Engineer: The target is a STAS-like domain-containing protein from Bacillales, possibly just one domain of it: MDGRLLIVKDEVDSISFNRDGDVIFDLIFSAFKRNEKVIVSFEDIYAVNTSFVNSAFIELLEFFSFEEIMKNLKFINSTKQINSTIIKRFKTEVAEKEKLQTT

The starting antibody Fv, numbered sequentially along its heavy (H:) and light (L:) chains, is: VH: EVQLVESGGGLVQPGGSLRLSCAASGFTFGRGTMHWVRQAPGKGLEWVASIITSKGLKYYADSVKGRFTISADTSKNTAYLQMNSLRAEDTAVYYCARAVRGEGGEGSIIIKYWGQGTLVTVSS VL: DIQMTQSPSSLSASVGDRVTITCRASQSIDDLLAWYQQKPGKAPKLLIYSASSLQSGVPSRFSGSRSGTDFTLTISSLQPEDFATYYCQQDFGVTYTFGQGTKVEIK

Predicted structure:
């Protein structure tokens, strides 16, 4: 599995707030700007809330297409709850953006 | 149409301070990246700073770190450059610019829209 | 700290000439390079992004190419309106660096 490893617990003290997600976003954004893939590890993290997911990952859609994000961003050491939350938020946001583009 | 209008330039003494403003219109200001780029008289372009407006994430050229602060106020659609400890080599026309996602390849975030510039002169 | 070395610093050419401007990056930047045109008293205008992608509304006589860390802007048939200074700009990561510029003068 290629890409830069990002271990969430090593980068932030908590995952409760938007600003915690902004730290993760900055690392991913900077790597994507270098054409690097990122592997995000949720080691020792068992659940996330939508505020963290939105600020860390979903807001990447402002700068990169969903296809680019899917290609270059991977998750390991995750849980079903984390994966479900991330996937659900991406699906909702992509659908909303597509509605704006068809008008 | 996208419009960027810089203001706040002028004459200032070395060691002084100045605040530049960039009023923006024609796009969603709370989305994307705003930049300051400067050009000394008769010289080339030099990137100074950028901000991701929705998050307040800021990046600086080494030449201005610790002296300049970029900021944004989404309620006023305005970006700012606070310049402190000014030096003669900071004399330049300062452009405000907006980066957008390019239509082509991966990771293409390009500086596309530019203002007219505002002159800052640092002189005794 | 990526440096962009642009050459030549200036050139003179006739209408219809093929003009080539080069930039060298101090490290690999993939294809993350843009070219700008600036006329006296005006803000820069984007010509090329991602090394070779032509910006909408830019004449097709402008083209960009890459070989490793060497980047080239070509004007296939120079026109009177192409009198300007041209800059390359690296777009690698979250900082940016411009080349020092190439002034193109029409004979």
């Amino acid at each position: 599995m290629d890409g830069r490893l990002l271990i969430v617990k090593d980068e932030v003290d908590s995952i409760s707030f938007n600003r915690d997600g902004d730290v993760i976003f900055d690392l991913i954004f900077s790597a994507f700007k270098r054409n690097e893939k990122v592997i995000v590890s949720f080691e020792d993290i068992y659940a996330v809330n939508t505020s963290f997911v939105n600020s860390a990952f979903i807001e990447l859609l402002e700068f990169f297409s969903f296809e680019e994000i899917m290609k270059n961003l991977k998750f390991i050491n995750s849980t079903k709850q984390i994966n479900s939350t991330i996937i659900k938020r991406f699906k909702t946001e992509v659908a909303e953006k597509e509605k704006l583009q068809t008008t | 149409e996208v419009q960027l209008v810089e203001s706040g330039g002028g004459l200032v003494q070395p060691g002084g301070s100045l605040r530049l403003s960039c009023a923006a219109s024609g796009f969603t200001f709370g989305r994307g990246t705003m930049h300051w780029v400067r050009q000394a008289p008769g010289k080339g372009l030099e990137w100074v700073a950028s901000i991701i407006t929705s998050k307040g994430l800021k990046y600086y050229a080494d030449s201005v770190k610790g002296r300049f602060t970029i900021s944004a106020d989404t309620s006023k659609n305005t970006a700012y450059l606070q310049m402190n400890s000014l030096r003669a080599e900071d004399t330049a026309v300062y452009y405000c610019a907006r980066a957008v996602r390019g239509e082509g390849g991966e990771g293409s975030i390009i500086i596309k829209y530019w203002g007219q510039g505002t002159l800052v002169t640092v002189s005794s | 700290d990526i440096q962009m070395t642009q050459s030549p610093s200036s050139l003179s050419a006739s209408v219809g000439d093929r003009v080539t401007i080069t930039c060298r990056a101090s490290q690999s930047i993939d294809d993350l390079l843009a070219w700008y045109q600036q006329k006296p008293g005006k803000a820069p205008k984007l010509l090329i992004y991602s090394a070779s992608s032509l910006q909408s509304g830019v004449p097709s006589r402008f083209s960009g190419s890459r070989s490793g860390t060497d980047f080239t802007l070509t004007i296939s048939s120079l026109q009177p309106e192409d009198f300007a200074t041209y800059y390359c700009q690296q777009d690698f990561g979250v900082t940016y660096t411009f080349g020092q510029g190439t002034k193109v003068e029409i004979k």

Analyst: All structures and outcomes here come from computation, not from experiment.

Engineer: Would the binder be predicted to bind better or worse after L:F92L?

Analyst: Far worse. L:Phe92, in CDR-L3, rests against target Arg34, and with leucine the complex can no longer be modelled reliably. A flat aromatic ring can lie along an arginine in a way that branched leucine cannot, which may explain the loss. The starting design remains the running best.

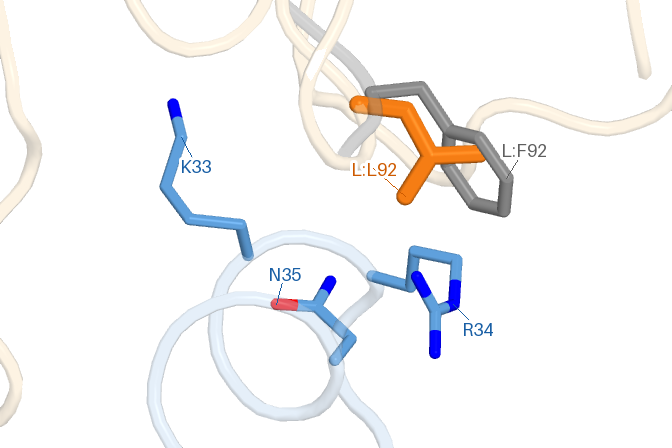
L:F92L laid onto the earlier design's pose beside target Lys33, Arg34 and Asn35, with the old side chain gray, the new one orange and the target's residues blue. The close-ups each come from a single predicted structure, whose polar contacts are dashed; the text counts only contacts that most of the models share.

Engineer: Weaker or stronger in the predictions: the binder with L:D30Y?

Analyst: Stronger. L:Asp30, in CDR-L1, hydrogen-bonds to Asn35 in a target loop, whereas tyrosine packs against that residue. Elsewhere, H:Lys55 gains packing on target Glu59. The ring's broad surface seems to be worth more than a hydrogen bond that water could also supply. This candidate becomes the running best.

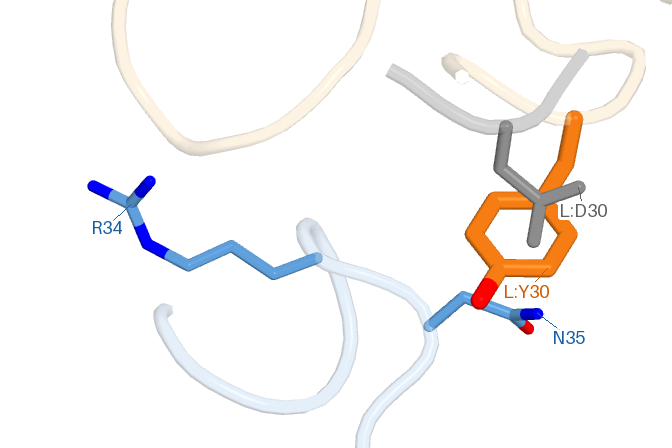
L:D30Y with target Arg34 and Asn35.

Engineer: In what direction, if any, would L:T95V move binding?

Analyst: None; predicted binding stays about where it is. Neither threonine nor the similarly shaped valine makes lasting contact with the target from this CDR-L3 position. H:Ile109 gains packing on target Phe64 and L:Asp91 loses its salt bridge to target Lys33, with no clear net effect. The mutation is not kept.

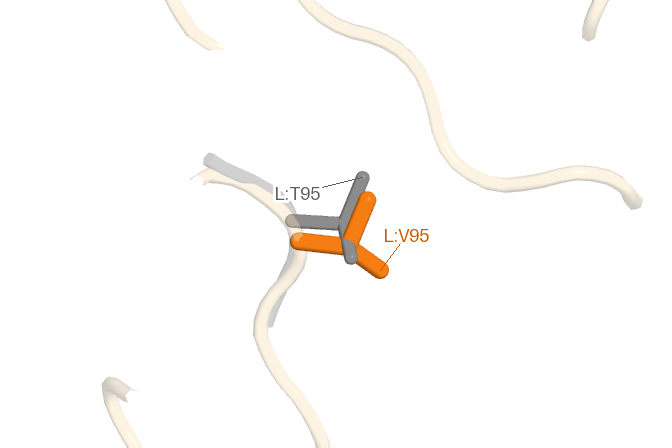
L:T95V, with no target residue close enough to be drawn.

Engineer: Categorise H:Y59N: affinity-enhancing, affinity-reducing or affinity-neutral.

Analyst: Predicted to be sharply affinity-reducing. H:Tyr59, in CDR-H2, hydrogen-bonds to Asp26 and packs on Phe29, both on one target helix. With asparagine, no dependable binding arrangement emerges. It can donate hydrogen bonds, but is probably too short to reach the aspartate, and it has no ring to set against the phenylalanine. Tyrosine stays.

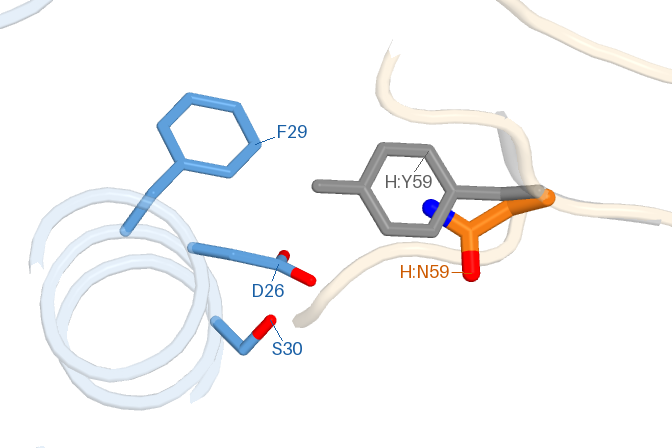
H:Y59N laid onto the earlier design's pose, with target Asp26, Phe29 and Ser30.

Engineer: Does H:K55R hurt the binder's binding?

Analyst: Yes, badly, according to the prediction. H:Lys55, in CDR-H2, forms salt bridges with target Asp22 and Glu59, packs on both and on Phe25, and hydrogen-bonds to the backbone of target Ser55. With arginine, the binder's placement becomes uncertain. The charge is the same, so shape is the likely problem: lysine's compact tip may fit among these partners where a wide guanidinium group does not. The running best keeps lysine.

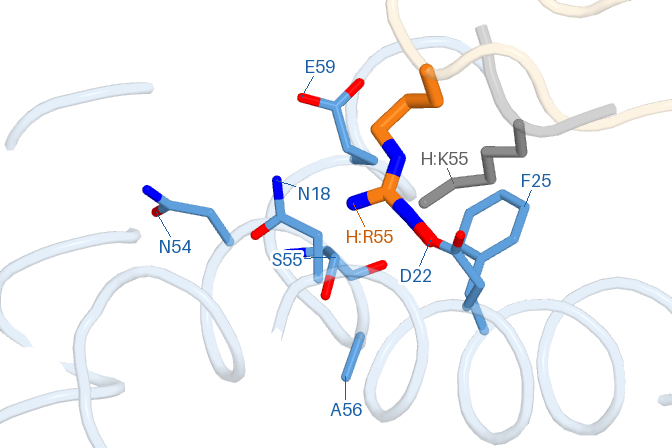
H:K55R among target residues including Asp22, Phe25, Ser55 and Glu59.

Engineer: Does L:G93D make this a weaker binder of the target?

Analyst: Yes, it is expected to be much weaker. L:Gly93, in CDR-L3, makes a backbone-to-backbone hydrogen bond with target Lys33, and the aspartate version yields no trustworthy complex. An acid near target Lys33 and Arg34 might look attractive, but such a close backbone approach may need glycine's small size or flexibility. The mutation is dropped.

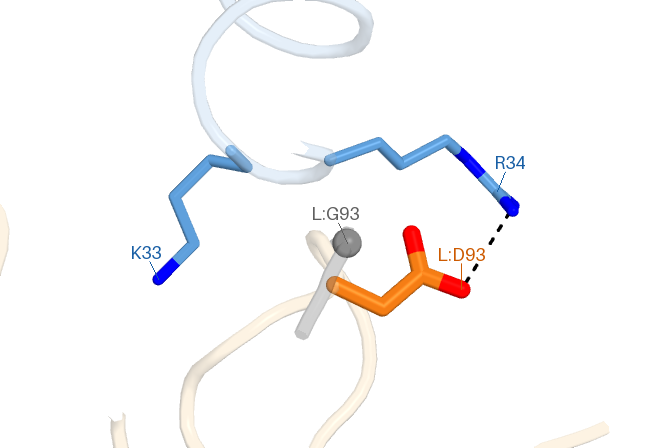
L:G93D beside target Lys33 and Arg34.

Engineer: Would the binder bind better or worse after H:T33M?

Analyst: Better, in the model. H:Thr33, in CDR-H1, only grazes target Phe63, while methionine packs on target Phe29. A longer, flexible, nonpolar side chain plausibly fills space beside these aromatic rings that threonine leaves open. The running best now carries both L:D30Y and H:T33M.

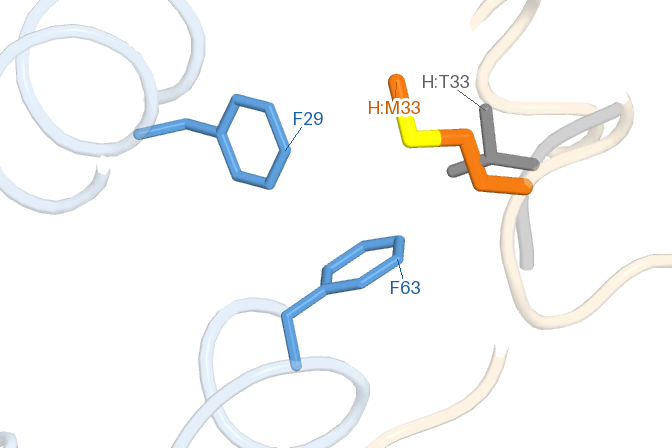
H:T33M with target Phe29 and Phe63.

Engineer: Weaker or stronger: the binder with H:Y59A?

Analyst: Far weaker, by prediction. Tyrosine's hydrogen bond to target Asp26 and its packing on Phe29 both go, and alanine makes no consistent contact in their place. H:Leu57 also loses its packing on target Phe25, and L:Val94 on target Phe29. That suggests the tyrosine helps seat its neighbours against the helix too. The running best is unchanged.

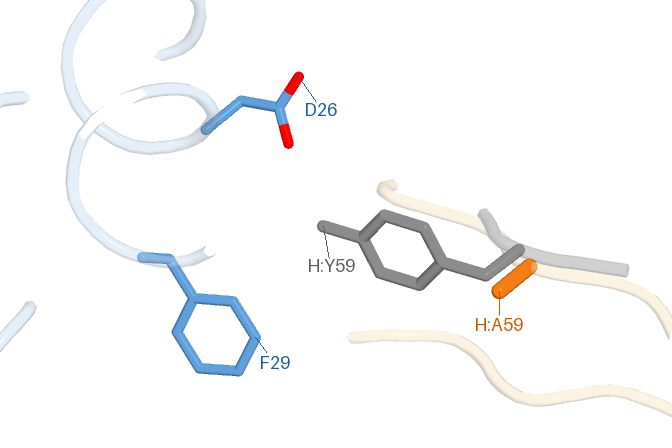
H:Y59A with target Asp26 and Phe29.

Engineer: Which way, if at all, would H:E106N move binding?

Analyst: Computed binding stays roughly level. H:Glu106, in CDR-H3, only brushes target Glu68, and asparagine does the same. Removing an acid near another acid could relieve repulsion, but the contact seems too marginal for that to matter. The mutation is not carried forward.

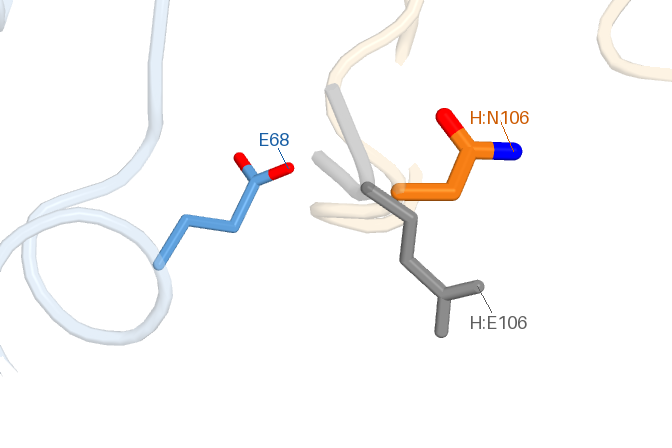
H:E106N near target Glu68.

Engineer: Is H:G107S affinity-enhancing, affinity-reducing or affinity-neutral?

Analyst: Affinity-neutral, as modelled. H:Gly107, in CDR-H3, hydrogen-bonds to target Glu68 through its backbone. Serine also hydrogen-bonds to that glutamate and adds some packing against it. There appears to be room for a small polar side chain, but exchanging one hydrogen bond for another brings no evident gain. Glycine stays.

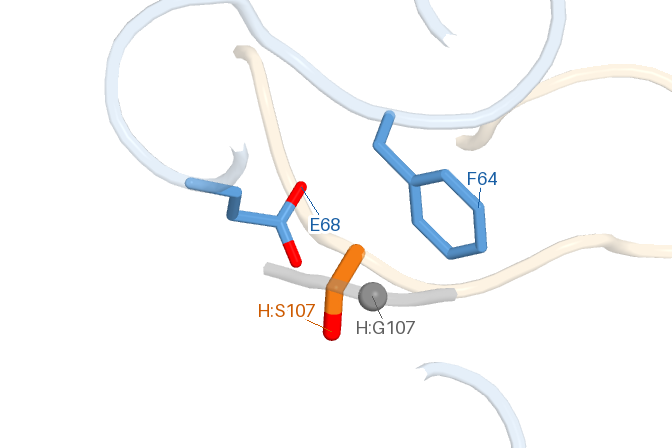
H:G107S with target Phe64 and Glu68.

Engineer: Does H:I109W hurt binding?

Analyst: Yes, it is predicted to hurt. H:Ile109, in CDR-H3, packs on target Phe29, Lys33 and Phe63. Tryptophan keeps only Phe63 of these, adding a hydrogen bond to its backbone. Meanwhile H:Arg101 gains a salt bridge with target Glu68, but loses its packing on Phe63 and its hydrogen bonds to the backbone of target Leu61 and Phe64. The bulky ring seems to fit poorly and disturb the loop, so the running best retains isoleucine.

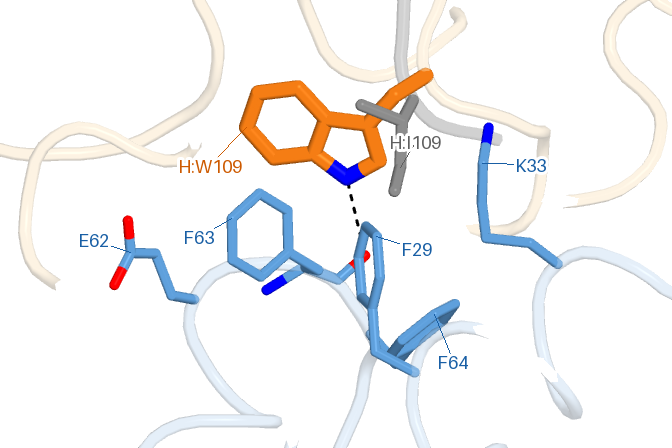
H:I109W among target Phe29, Lys33, Glu62, Phe63 and Phe64.

Engineer: Does L:Y96L make this a weaker binder?

Analyst: No, predicted binding is essentially unchanged. In the running best, L:Tyr96 of CDR-L3 has only a glancing contact with target Lys33, and leucine has no regular contact with the target at all. The ring apparently contributes little here. With nothing gained, the mutation is left out.

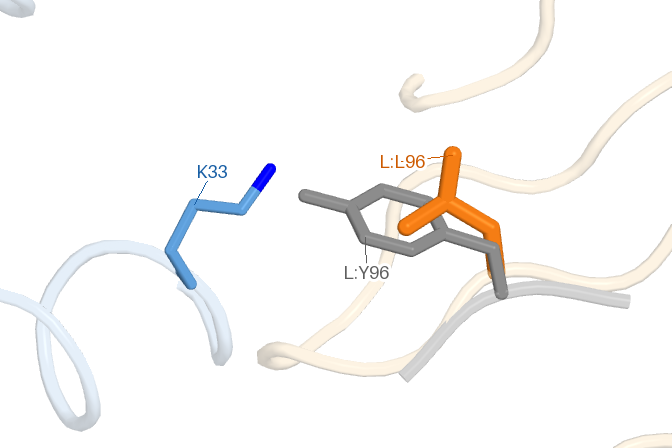
L:Y96L near target Lys33.

Engineer: Would binding be better or worse after H:I52T?

Analyst: Far worse, the model says. H:Ile52, in CDR-H2, packs against target Phe25, Phe29 and Phe63, and threonine no longer reaches Phe25. Other contacts go too: H:Lys55 packing on target Asp22, H:Ile109 packing on target Lys33, and the hydrogen bond from H:Arg101 to the backbone of target Leu61. A shorter side chain with a hydroxyl probably suits this greasy patch poorly. The candidate is set aside.

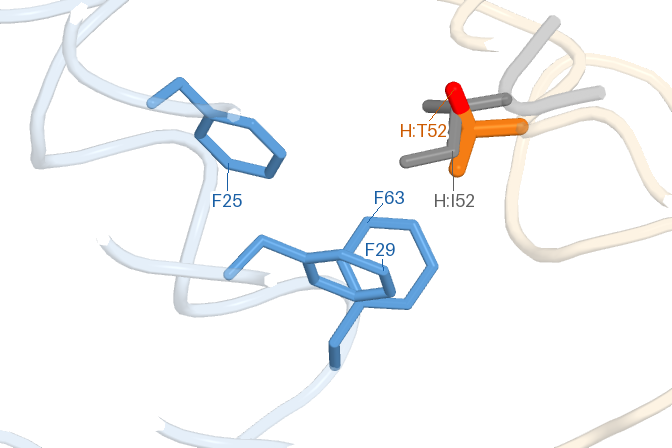
H:I52T with target Phe25, Phe29 and Phe63.

Engineer: And with H:I52V, is the binder weaker or stronger?

Analyst: Weaker in the prediction, though the drop is smaller than with threonine. Valine is one carbon short of isoleucine and packs only on target Phe63, losing Phe25 and Phe29. Its direct contacts don't explain why it fares better than threonine, which keeps Phe29; the cost of burying threonine's hydroxyl may. Together they suggest that both reach and nonpolar character matter, and isoleucine stays.

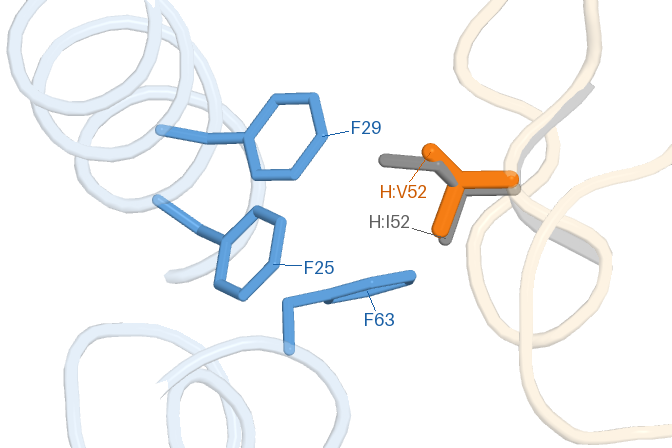
H:I52V with target Phe25, Phe29 and Phe63.

Engineer: In what direction, if any, would L:Y30N move binding?

Analyst: Downward, as computed. L:Tyr30 packs on target Asn35, which asparagine hardly reaches. L:Gly93 gains a backbone hydrogen bond to target Lys33, but that does not make up the difference. Both aspartate and asparagine trail tyrosine here, which points to the ring's surface as the advantage, more than the removal of the original charge. The running best keeps L:Tyr30.

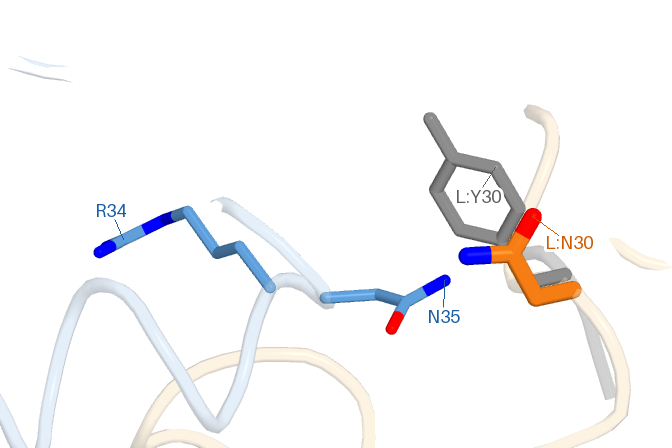
L:Y30N with target Arg34 and Asn35.

Engineer: How would you categorise H:Y59F: affinity-enhancing, affinity-reducing or affinity-neutral?

Analyst: Affinity-reducing in the model, though less severely than asparagine or alanine. Phenylalanine preserves the packing on target Phe29 but lacks the hydroxyl that bonds to target Asp26. The series suggests that the ring and the hydroxyl each contribute, and of the residues tried only tyrosine offers both. The mutation is not kept.

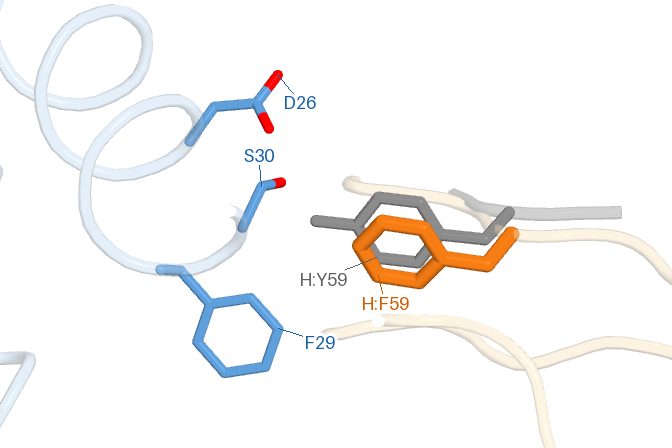
H:Y59F with target Asp26, Phe29 and Ser30.

Engineer: Which design is best overall?

Analyst: The one with L:D30Y/H:T33M. It is predicted to bind far better than the starting design, and its interface is modelled with confidence. Its sequence is: VH: EVQLVESGGGLVQPGGSLRLSCAASGFTFGRGMMHWVRQAPGKGLEWVASIITSKGLKYYADSVKGRFTISADTSKNTAYLQMNSLRAEDTAVYYCARAVRGEGGEGSIIIKYWGQGTLVTVSS VL: DIQMTQSPSSLSASVGDRVTITCRASQSIYDLLAWYQQKPGKAPKLLIYSASSLQSGVPSRFSGSRSGTDFTLTISSLQPEDFATYYCQQDFGVTYTFGQGTKVEIK

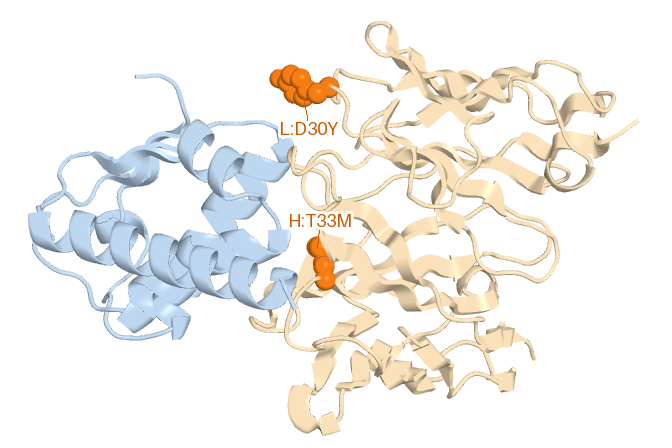
The whole final complex, with the target pale blue, the binder pale orange and the side chains that differ from the start as orange spheres.

Engineer: What does this target want from a binder?

Analyst: The predictions favor well-fitted nonpolar side chains against the target's Phe25, Phe29 and Phe63: isoleucine at H:52 and H:109, and methionine at H:33. Around that patch, they favor tyrosine at H:59, pairing a ring for target Phe29 with a hydroxyl for Asp26, and lysine at H:55 for target Asp22 and Glu59. On the light chain, they favor aromatic rings at L:92 and L:30 against target Arg34 and Asn35, and glycine at L:93 for the backbone bond to target Lys33.

They disfavor shortening H:52 or making it polar, crowding H:109 with tryptophan, putting aspartate at L:93, and giving up the rings at H:59, L:30 or L:92. Even mild-looking swaps, such as arginine at H:55 or phenylalanine at H:59, cost predicted binding. The mutations tried at H:106, H:107, L:95 and L:96 make little difference. Both predicted gains come from larger side chains that add packing where the original offers little.